# Fitting a Nanobody to a Mixed Surface on Gar1

A surface that mixes nonpolar side chains, positive charges and exposed backbone poses several problems at once. A binder has to cover the greasy groups, accommodate the charges and find partners for any polar atoms it buries. The site considered here, built from strands and loops, was such a surface on Gar1, an H/ACA RNA-protein complex component from Methanomicrobiales. The binder was a 118-residue nanobody with three recognition loops, CDR1 to CDR3.

Target sequence: MKVIGRINAICGRRLMIVRCDAAQLPKLYSIVVDQRMHPVGKIMDLFGNVSKPYATVLCQDQCTSQPGEKVFAR

Starting nanobody: EVQLVESGGGLVQPGGSLTLSCAASGSNYIIEIMAWYRQAPGKKRELVAGIFRDGSAKYMDSVKGRFTISRDNAKNSVYLQMNSLRAEDTAVYYCAAIARRDNFYQYWGQGTLVTVSS

The two are predicted to dock like this:
């Protein structure tokens, strides 16, 4: 299980944008967890360029995480 | 619905070893993550170790090198090998699982007591 990045922004109530490390890109639809391994959501999209990738994460209900927090997936 | 049953808790001397087991039952779910949490008296529940389906694991710092988490995906079971036990490891240990259906759901066991005492 790897740090995929930090939350860059919350969009609406259920989407968050995560700034990823190009060396540690998650797979689409992977579960995303917080540092205590509680579920946050799932990867819905990867976008950006090869040097600055981002992931869109769909939260379970509402996004309760804050910008700057680390999130994890495989 | 996923049900979790822990076993293996008990009384052990400092420096001793103990193996916790937890089996998940539920026919329609993929269990993505299994984990052990613990709660000592007067403290909040904390992550001890967690393990993904591919075997990648995360440990809290104080148990690294002493505890090993493993899982058997065919049995939907998770194990925690606890070595070099200390008094501060005394807690109720809870099994948890994150199951995938259309969403992700987290389930908890009832807990098993581990007491490390002379």
């Amino acid at each position: 299980m790897k740090v995929i990045g930090r939350i860059n922004a919350i969009c609406g109530r259920r989407l968050m944008i995560v700034r990823c490390d190009a060396a540690q890109l998650p797979k689409l639809y992977s579960i995303v967890v917080d540092q205590r391994m509680h579920p946050v959501g799932k990867i819905m999209d990867l976008f950006g360029n090869v040097s600055k990738p981002y992931a869109t994460v769909l939260c379970q209900d509402q996004c309760t995480s804050q910008p700057g927090e680390k999130v994890f997936a495989r | 619905e996923v049900q979790l049953v822990e076993s293996g808790g008990g009384l052990v001397q400092p420096g001793g070893s103990l193996t916790l087991s937890c089996a998940a039952s539920g026919s329609n779910y993929i269990i993505e993550i299994m984990a052990w949490y613990r709660q000592a008296p007067g403290k909040k529940r904390e992550l001890v170790a967690g393990i993904f389906r591919d075997g990648s694991a995360k440990y809290m710092d104080s148990v690294k090198g002493r505890f090993t988490i493993s899982r058997d995906n065919a049995k939907n079971s998770v194990y925690l090998q606890m070595n070099s036990l200390r008094a501060e490891d005394t807690a109720v240990y809870y099994c948890a699982a994150i199951a995938r259906r259309d969403n992700f759901y987290q389930y908890w066991g009832q807990g098993t007591l581990v007491t490390v005492s002379s």

Every structure and binding effect described here was computed rather than measured. Residues are numbered sequentially along each chain, not by an antibody scheme. Each variant was made from the current lead, the best design up to that point, and compared with it.

## 1. Asn103 to Thr

Asn103, in the binder's CDR3, only grazed target Gln60. In the model, changing it to Thr appeared to leave the nanobody no better or worse at binding. The branched threonine packed against target Gln60, but this closer contact evidently added little, and the starting design remained the current lead.

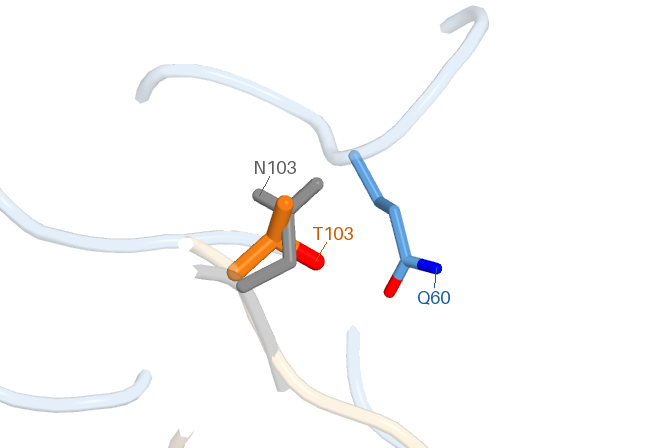
Asn103 to Thr beside target Gln60, with the old side chain gray, the new one orange and the target blue. Dashes in these pictures mark polar contacts in a single prediction; a bond that most other predictions lack is treated as absent in the text.

## 2. Gly50 to Arg

Gly50 of CDR2 lay in marginal contact with target Met37. The Arg variant was predicted to bind less tightly than the current lead and was set aside. No reliable bound arrangement emerged. Glycine has no side chain, so there may have been too little room here for a long, charged one.

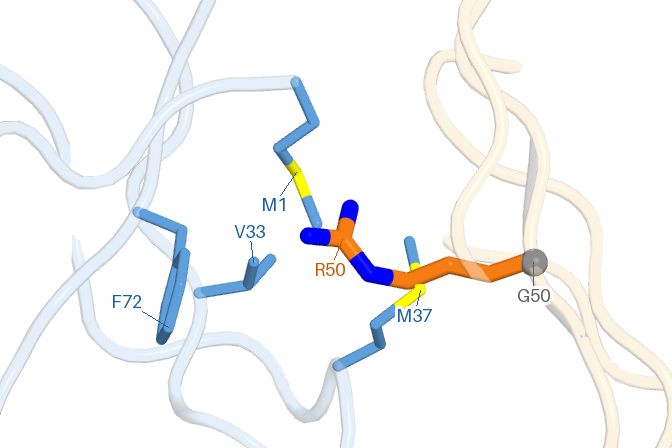
Gly50 to Arg, overlaid on the earlier pose, with target Met1, Val33, Met37 and Phe72.

## 3. Ile33 to Lys, Asp54 to Trp and Asn103 to Arg

Ile33 of CDR1 rested on target Ile31 and Met37, Asp54 of CDR2 formed a salt bridge with target Arg74, and Asn103 brushed target Gln60. With Lys, Trp and Arg in their places, predicted binding moved downward, and the edits were dropped. The complex could not be modelled with confidence. Added positive charge and the loss of the salt bridge were both plausible causes, but neither was isolated.

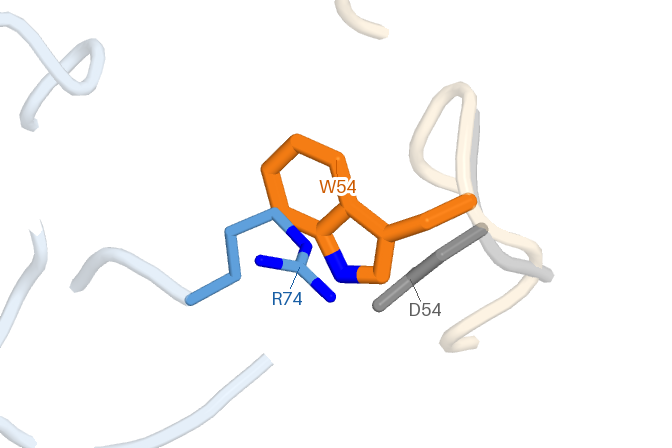
Asp54 to Trp, overlaid on the earlier pose, with target Arg74.

## 4. Ile33 to Tyr

Tyrosine replaced the isoleucine that lay against target Ile31 and Met37. Computed binding by this variant trailed that of the current lead, so Ile33 stayed. The variant's placement was uncertain, but a flat ring with a polar tip may have been a poor match for a nonpolar patch that accommodated a branched hydrocarbon.

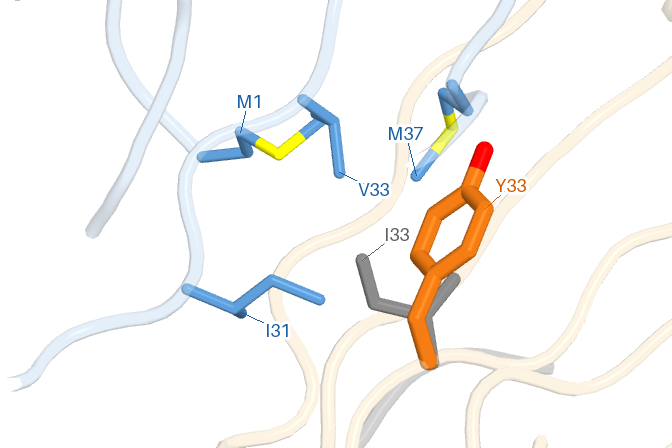
Ile33 to Tyr, overlaid on the earlier pose, with target Met1, Ile31, Val33 and Met37.

## 5. Asp54 to Tyr, Phe104 to Leu and Gln106 to Tyr

Asp54 paired with target Arg74. In CDR3, Phe104 lay against target Ile31 and Lys42 and made a backbone hydrogen bond to target Gln60, while Gln106 rested on target Pro39. Evaluated together, the three edits hurt predicted binding and were not kept. No dependable structure was obtained. The variant gave up both an acid and the ring at position 104, and either loss could have mattered, as could the new tyrosines.

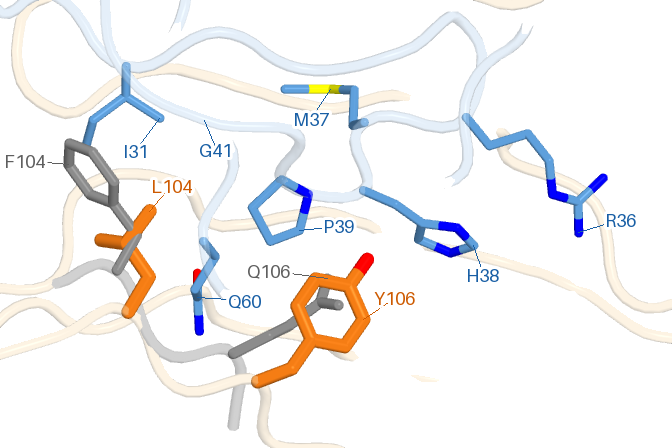
Phe104 to Leu and Gln106 to Tyr, with target residues including Ile31, His38, Pro39 and Gln60.

## 6. Ile33 to Phe

This edit offered target Ile31 and Met37 a purely nonpolar ring in place of Ile33. As a result, predicted affinity was lost, and the current lead stood. The binding geometry was unresolved. Because Phe lacks tyrosine's hydroxyl and still fell short, shape seemed a likelier explanation for both results than polarity.

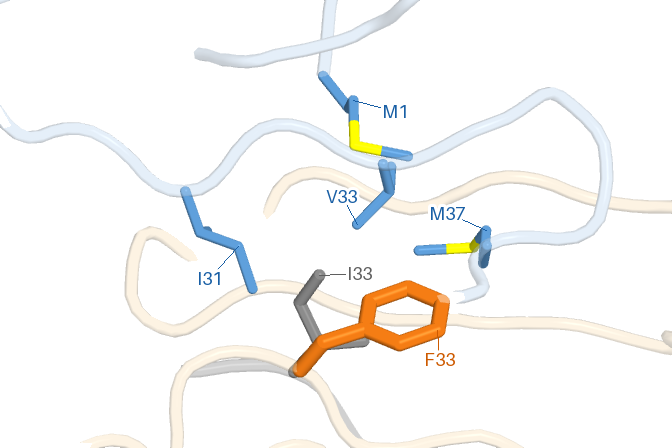
Ile33 to Phe, overlaid on the earlier pose, with target Met1, Ile31, Val33 and Met37.

## 7. Ile33 to Arg

Arginine was placed where Ile33 had met target Ile31 and Met37. In the model, the edit appeared to leave the nanobody worse at binding, and it was discarded. No convincing pose was found. Arginine departs from isoleucine in shape, and its charge would probably be costly to bury against nonpolar partners.

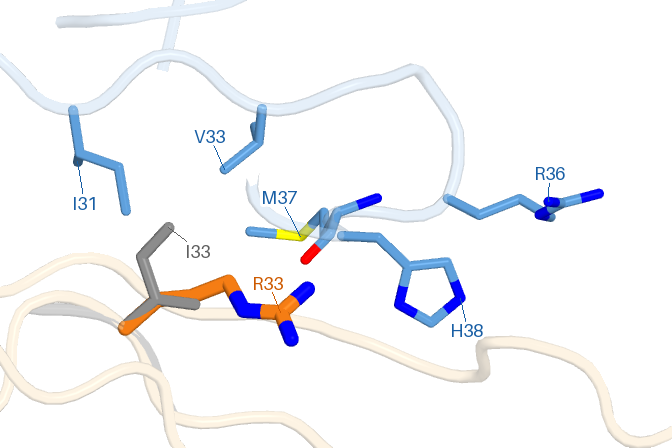
Ile33 to Arg, overlaid on the earlier pose, with target residues including Ile31, Arg36 and Met37.

## 8. Phe104 to Tyr

This edit added a hydroxyl to the ring that lay against target Ile31 and Lys42. The variant was predicted to bind about as tightly as the current lead. Tyr104 preserved both contacts and the backbone hydrogen bond to target Gln60, which suggested that the hydroxyl was tolerated but had little to do. Phe104 was retained.

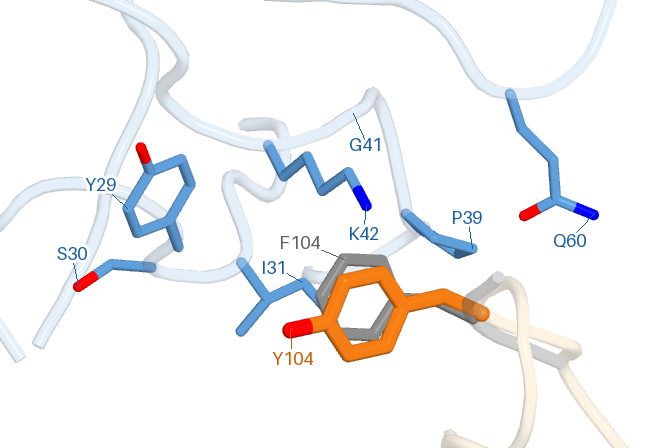
Phe104 to Tyr, with target residues including Ile31, Pro39, Lys42 and Gln60.

## 9. Arg100 to Lys

Arg100 of CDR3 donated a hydrogen bond to the backbone of target Tyr29. With Lys in its place, predicted binding moved in neither direction, and the current lead was unchanged. Lysine kept the positive charge but only skimmed target Tyr29, so the hydrogen bond had probably contributed little.

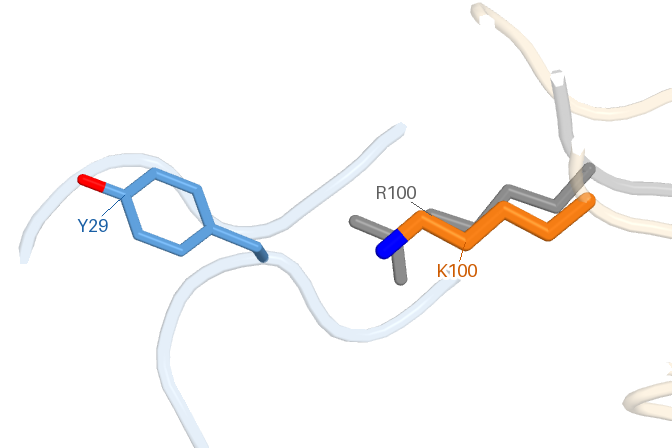
Arg100 to Lys beside target Tyr29.

## 10. Phe52 to Tyr, Asp54 to Glu and Ala57 to Met

All three edits fell in CDR2. Phe52 rested on target Met1 and Arg74, Asp54 formed its salt bridge with the same arginine, and Ala57 had no consistent partner. Computed binding by the variant surpassed that of the current lead, which it replaced.

Tyr52 kept the old contacts and also reached target Met37. Glu54 lay against target Arg74 without a salt bridge, and Met57 made no lasting contact. Broader packing may have helped, but this comparison could not assign the gain to any one edit.

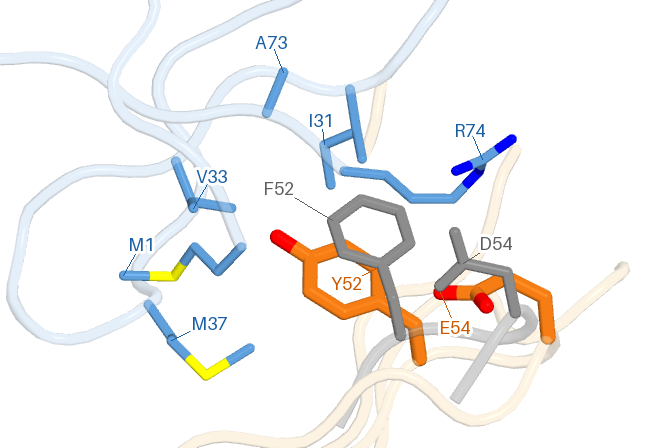
Phe52 to Tyr and Asp54 to Glu, with target residues including Met1, Met37 and Arg74.

## 11. Ile33 to Val

Valine shortened by one carbon the side chain that contacted target Ile31 and Met37. On evaluation, the edit hurt predicted binding severely and was rejected. The model gave no trustworthy complex. With larger, charged and now smaller replacements all disfavored, position 33 seemed to require isoleucine's particular shape, whether to meet the target or to support the binder's own loops.

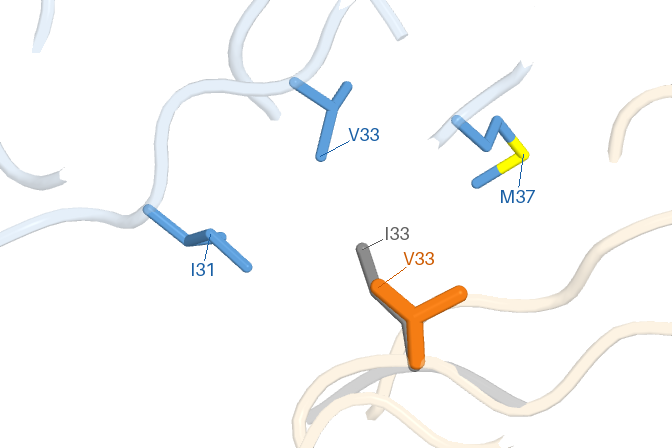
Ile33 to Val, overlaid on the earlier pose, with target Ile31, Val33 and Met37.

## 12. Tyr52 to Glu, Ser56 to Met and Phe104 to Tyr

Tyr52 covered target Met1, Met37 and Arg74, while nearby Ser56 lightly touched target Met1 and Arg74. Phe104 met target Ser30, Ile31 and Lys42 and kept its backbone bond to target Gln60. As a result of the three edits, much predicted affinity was lost, and none was carried forward.

The variant could not be placed reliably. Since Tyr104 had been neutral in an earlier background, suspicion fell on the CDR2 edits, particularly the exchange of a packed ring for an acid, although Met56 could not be excluded.

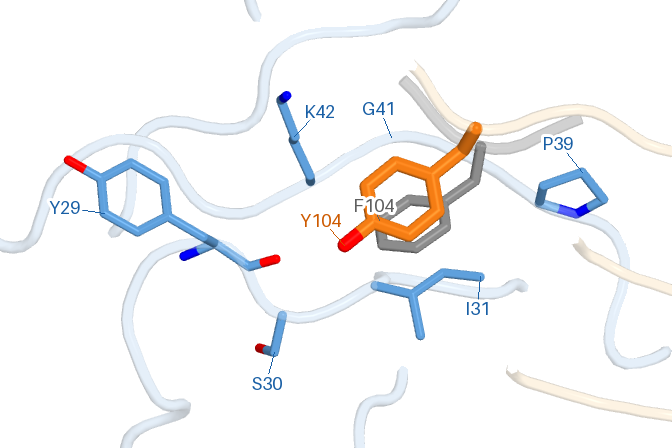
Phe104 to Tyr, overlaid on the earlier pose, with target residues including Ser30, Ile31 and Lys42.

## 13. Lys58 to Phe, Arg100 to Phe and Gln106 to Val

Lys58 of CDR2 lay along target Met1 and Met37, and Arg100 now only grazed target Tyr29. Gln106 rested on target Pro39 and hydrogen-bonded to target His38. In the model, the edits appeared to leave the nanobody far worse at binding, and the current lead stood. The new contacts were indeterminate. Valine could not supply glutamine's side-chain hydrogen bond, and rigid rings may have fitted badly where flexible chains had been, but these effects were inseparable.

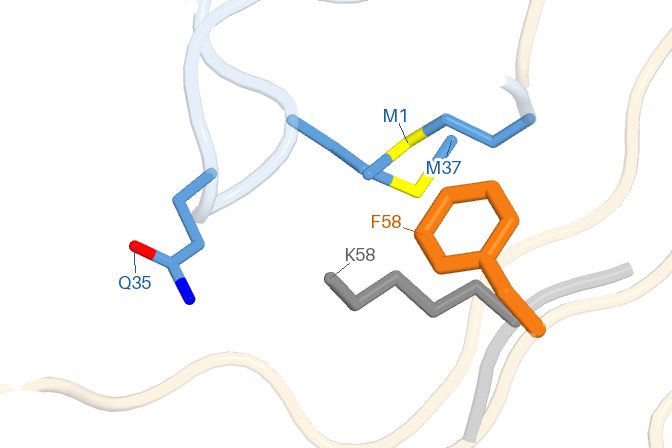
Lys58 to Phe, overlaid on the earlier pose, with target Met1, Gln35 and Met37.

## 14. Arg100 to Thr

Small, neutral threonine replaced an arginine that scarcely reached target Tyr29. The variant was predicted to bind more tightly than the current lead and succeeded it.

Thr100 made only slight contact with target Lys42, but the interface shifted elsewhere. Binder Tyr52 gained target Ala73, and binder Phe104 gained target Cys59. Meanwhile, binder Ile33 lost target Met37, and binder Asp102 lost a backbone hydrogen bond to target Lys42. Removing a long, positive side chain near that lysine may have let CDR3 settle differently. This would fit the neutral result for Lys100, which kept the charge; the uncharged Phe100 had been bulky and accompanied by other edits.

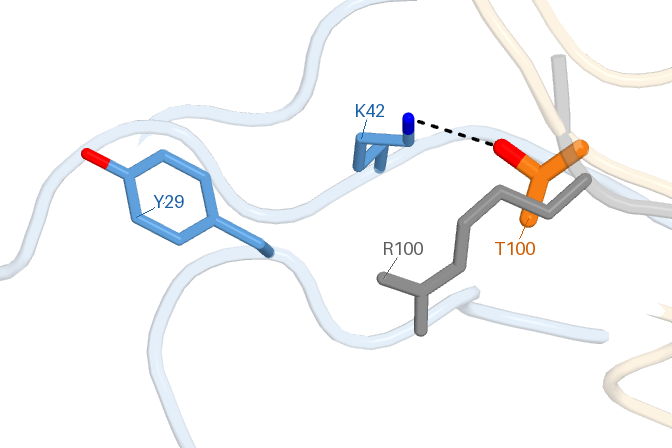
Arg100 to Thr, with target Tyr29 and Lys42.

## 15. Ile51 to Val

Ile51 of CDR2 had only glancing contact with target Met37. On shortening it to Val, predicted binding shifted neither up nor down, and Ile51 was kept. Valine touched the same methionine just as lightly, so the carbon that seemed important at position 33 was apparently dispensable here.

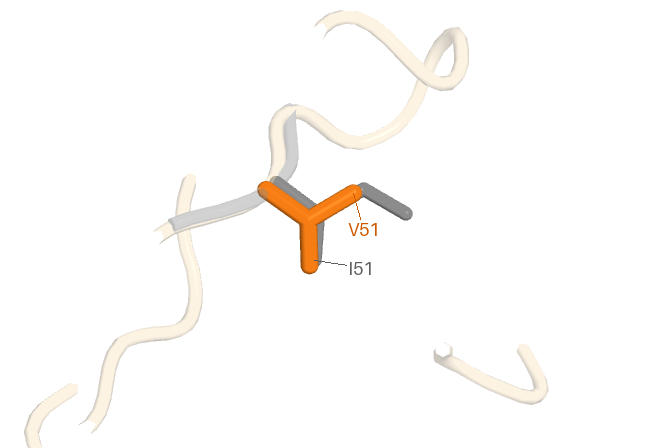
Ile51 to Val, with no target residue near enough to be drawn.

## 16. Phe104 to His

Phe104 now nestled among target Ile31, Pro39, Gly41, Cys59 and Gln60, with its backbone hydrogen bond to the last intact. Computed binding by the His variant trailed far behind that of the current lead, and the edit was dropped. No secure pose emerged. Histidine is aromatic but smaller and more polar than Phe, so the result, together with the tolerance of Tyr, suggested a need for a large, mostly nonpolar ring.

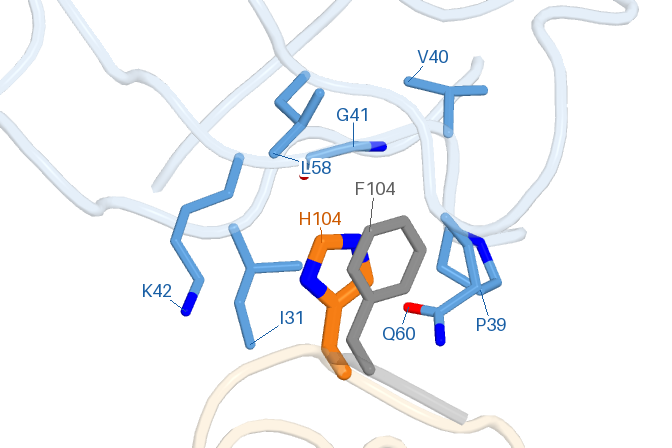
Phe104 to His, with target residues including Ile31, Pro39, Gly41 and Gln60.

## 17. Tyr52 to Phe

Tyr52 lay against target Met1, Met37, Ala73 and Arg74. The return to Phe, evaluated alone, helped predicted binding, and this variant became the current lead. Phe52 touched the same residues, so the contacts did not explain the gain; perhaps the hydroxyl had been costly to bury. The result also suggested that variant 10 owed its advantage to Glu54, Met57 or both, although the background had since changed.

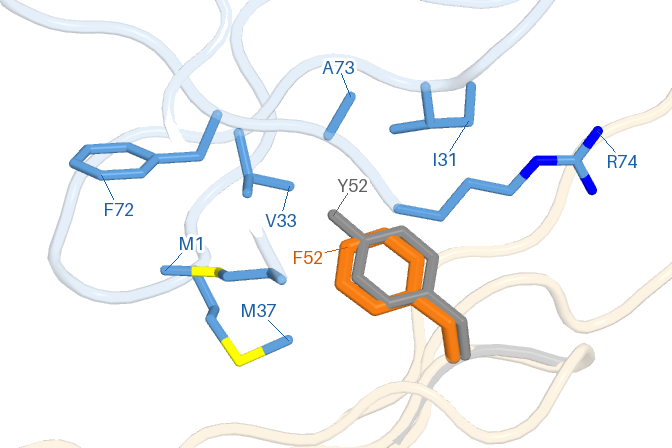
Tyr52 to Phe, with target residues including Met1, Met37, Ala73 and Arg74.

## 18. Asn103 to Asp

Asn103 sat at the fringe of target Arg14, Lys42 and Gln60. As a result of the change to Asp, predicted affinity was neither gained nor lost, and Asn103 stayed. The acid made the same faint contacts, probably remaining too exposed to water to profit from the nearby positive charges.

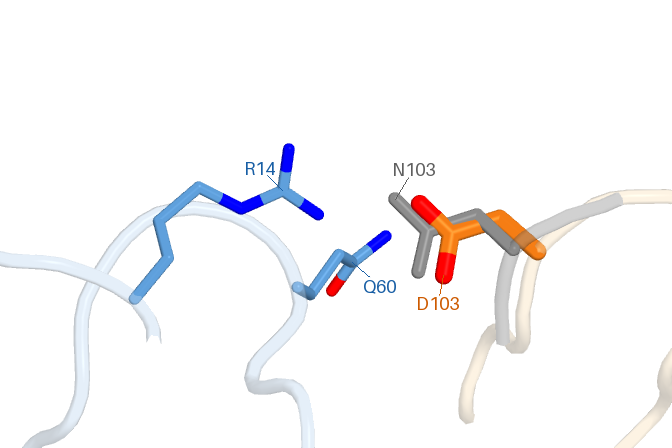
Asn103 to Asp, with target Arg14 and Gln60.

## 19. Glu32 to Tyr, Glu54 to Arg and Asn103 to Asp

Glu32 of CDR1 rested on target Ile31, Glu54 lay against target Arg74, and Asn103 skirted target Arg14, Lys42 and Gln60. In the model, the three edits appeared to leave the nanobody far worse at binding, and none was adopted.

Tyr32 still met target Ile31, and Asp103 formed a salt bridge with target Arg14. Binder Ser56 gained contact with target Arg74 and a hydrogen bond to the backbone of target Met1. Arg54, however, came close to the like charge of target Lys27. Repulsion may have outweighed the new contacts, though the charge reversal was never tested alone.

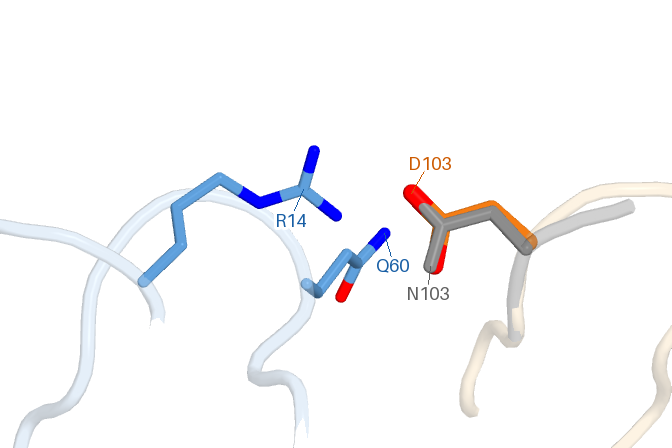
Asn103 to Asp in this variant, with target Arg14 and Gln60.

## The resulting design

The best design was variant 17, whose predicted binding was far better than that of the start. It carried Asp54 to Glu, Ala57 to Met and Arg100 to Thr.

Final sequence: EVQLVESGGGLVQPGGSLTLSCAASGSNYIIEIMAWYRQAPGKKRELVAGIFREGSMKYMDSVKGRFTISRDNAKNSVYLQMNSLRAEDTAVYYCAAIATRDNFYQYWGQGTLVTVSS

Its interface was modelled with moderate confidence. In that model, binder Met57 made a backbone-to-backbone hydrogen bond with target Met1, and binder Thr100 hydrogen-bonded to target Lys42.

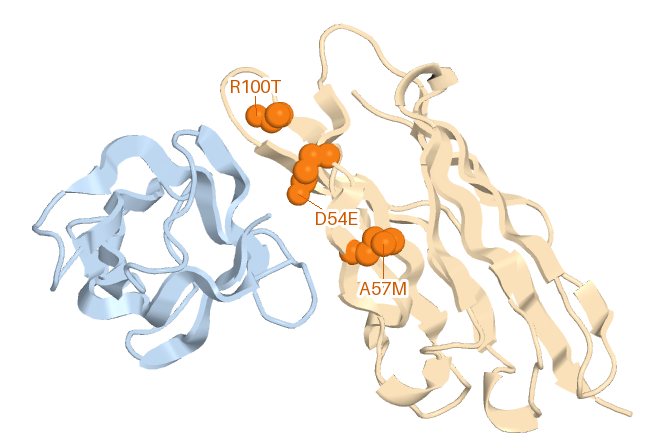
The final complex, with the target pale blue, the binder pale orange and side chains that differ from the start as orange spheres.

## What the predictions favored

The predictions favored two aromatic anchors on the binder. Phe52 covered target Met1, Met37, Ala73 and Arg74 and did better without a hydroxyl. Phe104 filled the patch around target Ile31, Pro39 and Gln60, where Tyr was tolerated and His was not. Position 33 favored Ile over every alternative tried, although it was not among the final model's contacts.

Around these anchors, the favored design had an acid at position 54, introduced together with Met57, and a small, neutral residue at 100. Binder Lys58 lay along target Met1 and Met37, Ile98 and Gln106 met target Pro39, and framework Tyr37 and Leu47 engaged the target loop from Arg36 to His38, though none was edited alone. Positions 51 and 103 accepted modest changes without benefit.

The predictions argued against reshaping Ile33, crowding Gly50 with arginine or putting a smaller, polar ring at 104. Less certainly, because the evidence came from combined edits, they also argued against an acid at 52 and a positive charge at 54, close to the target's own basic residues.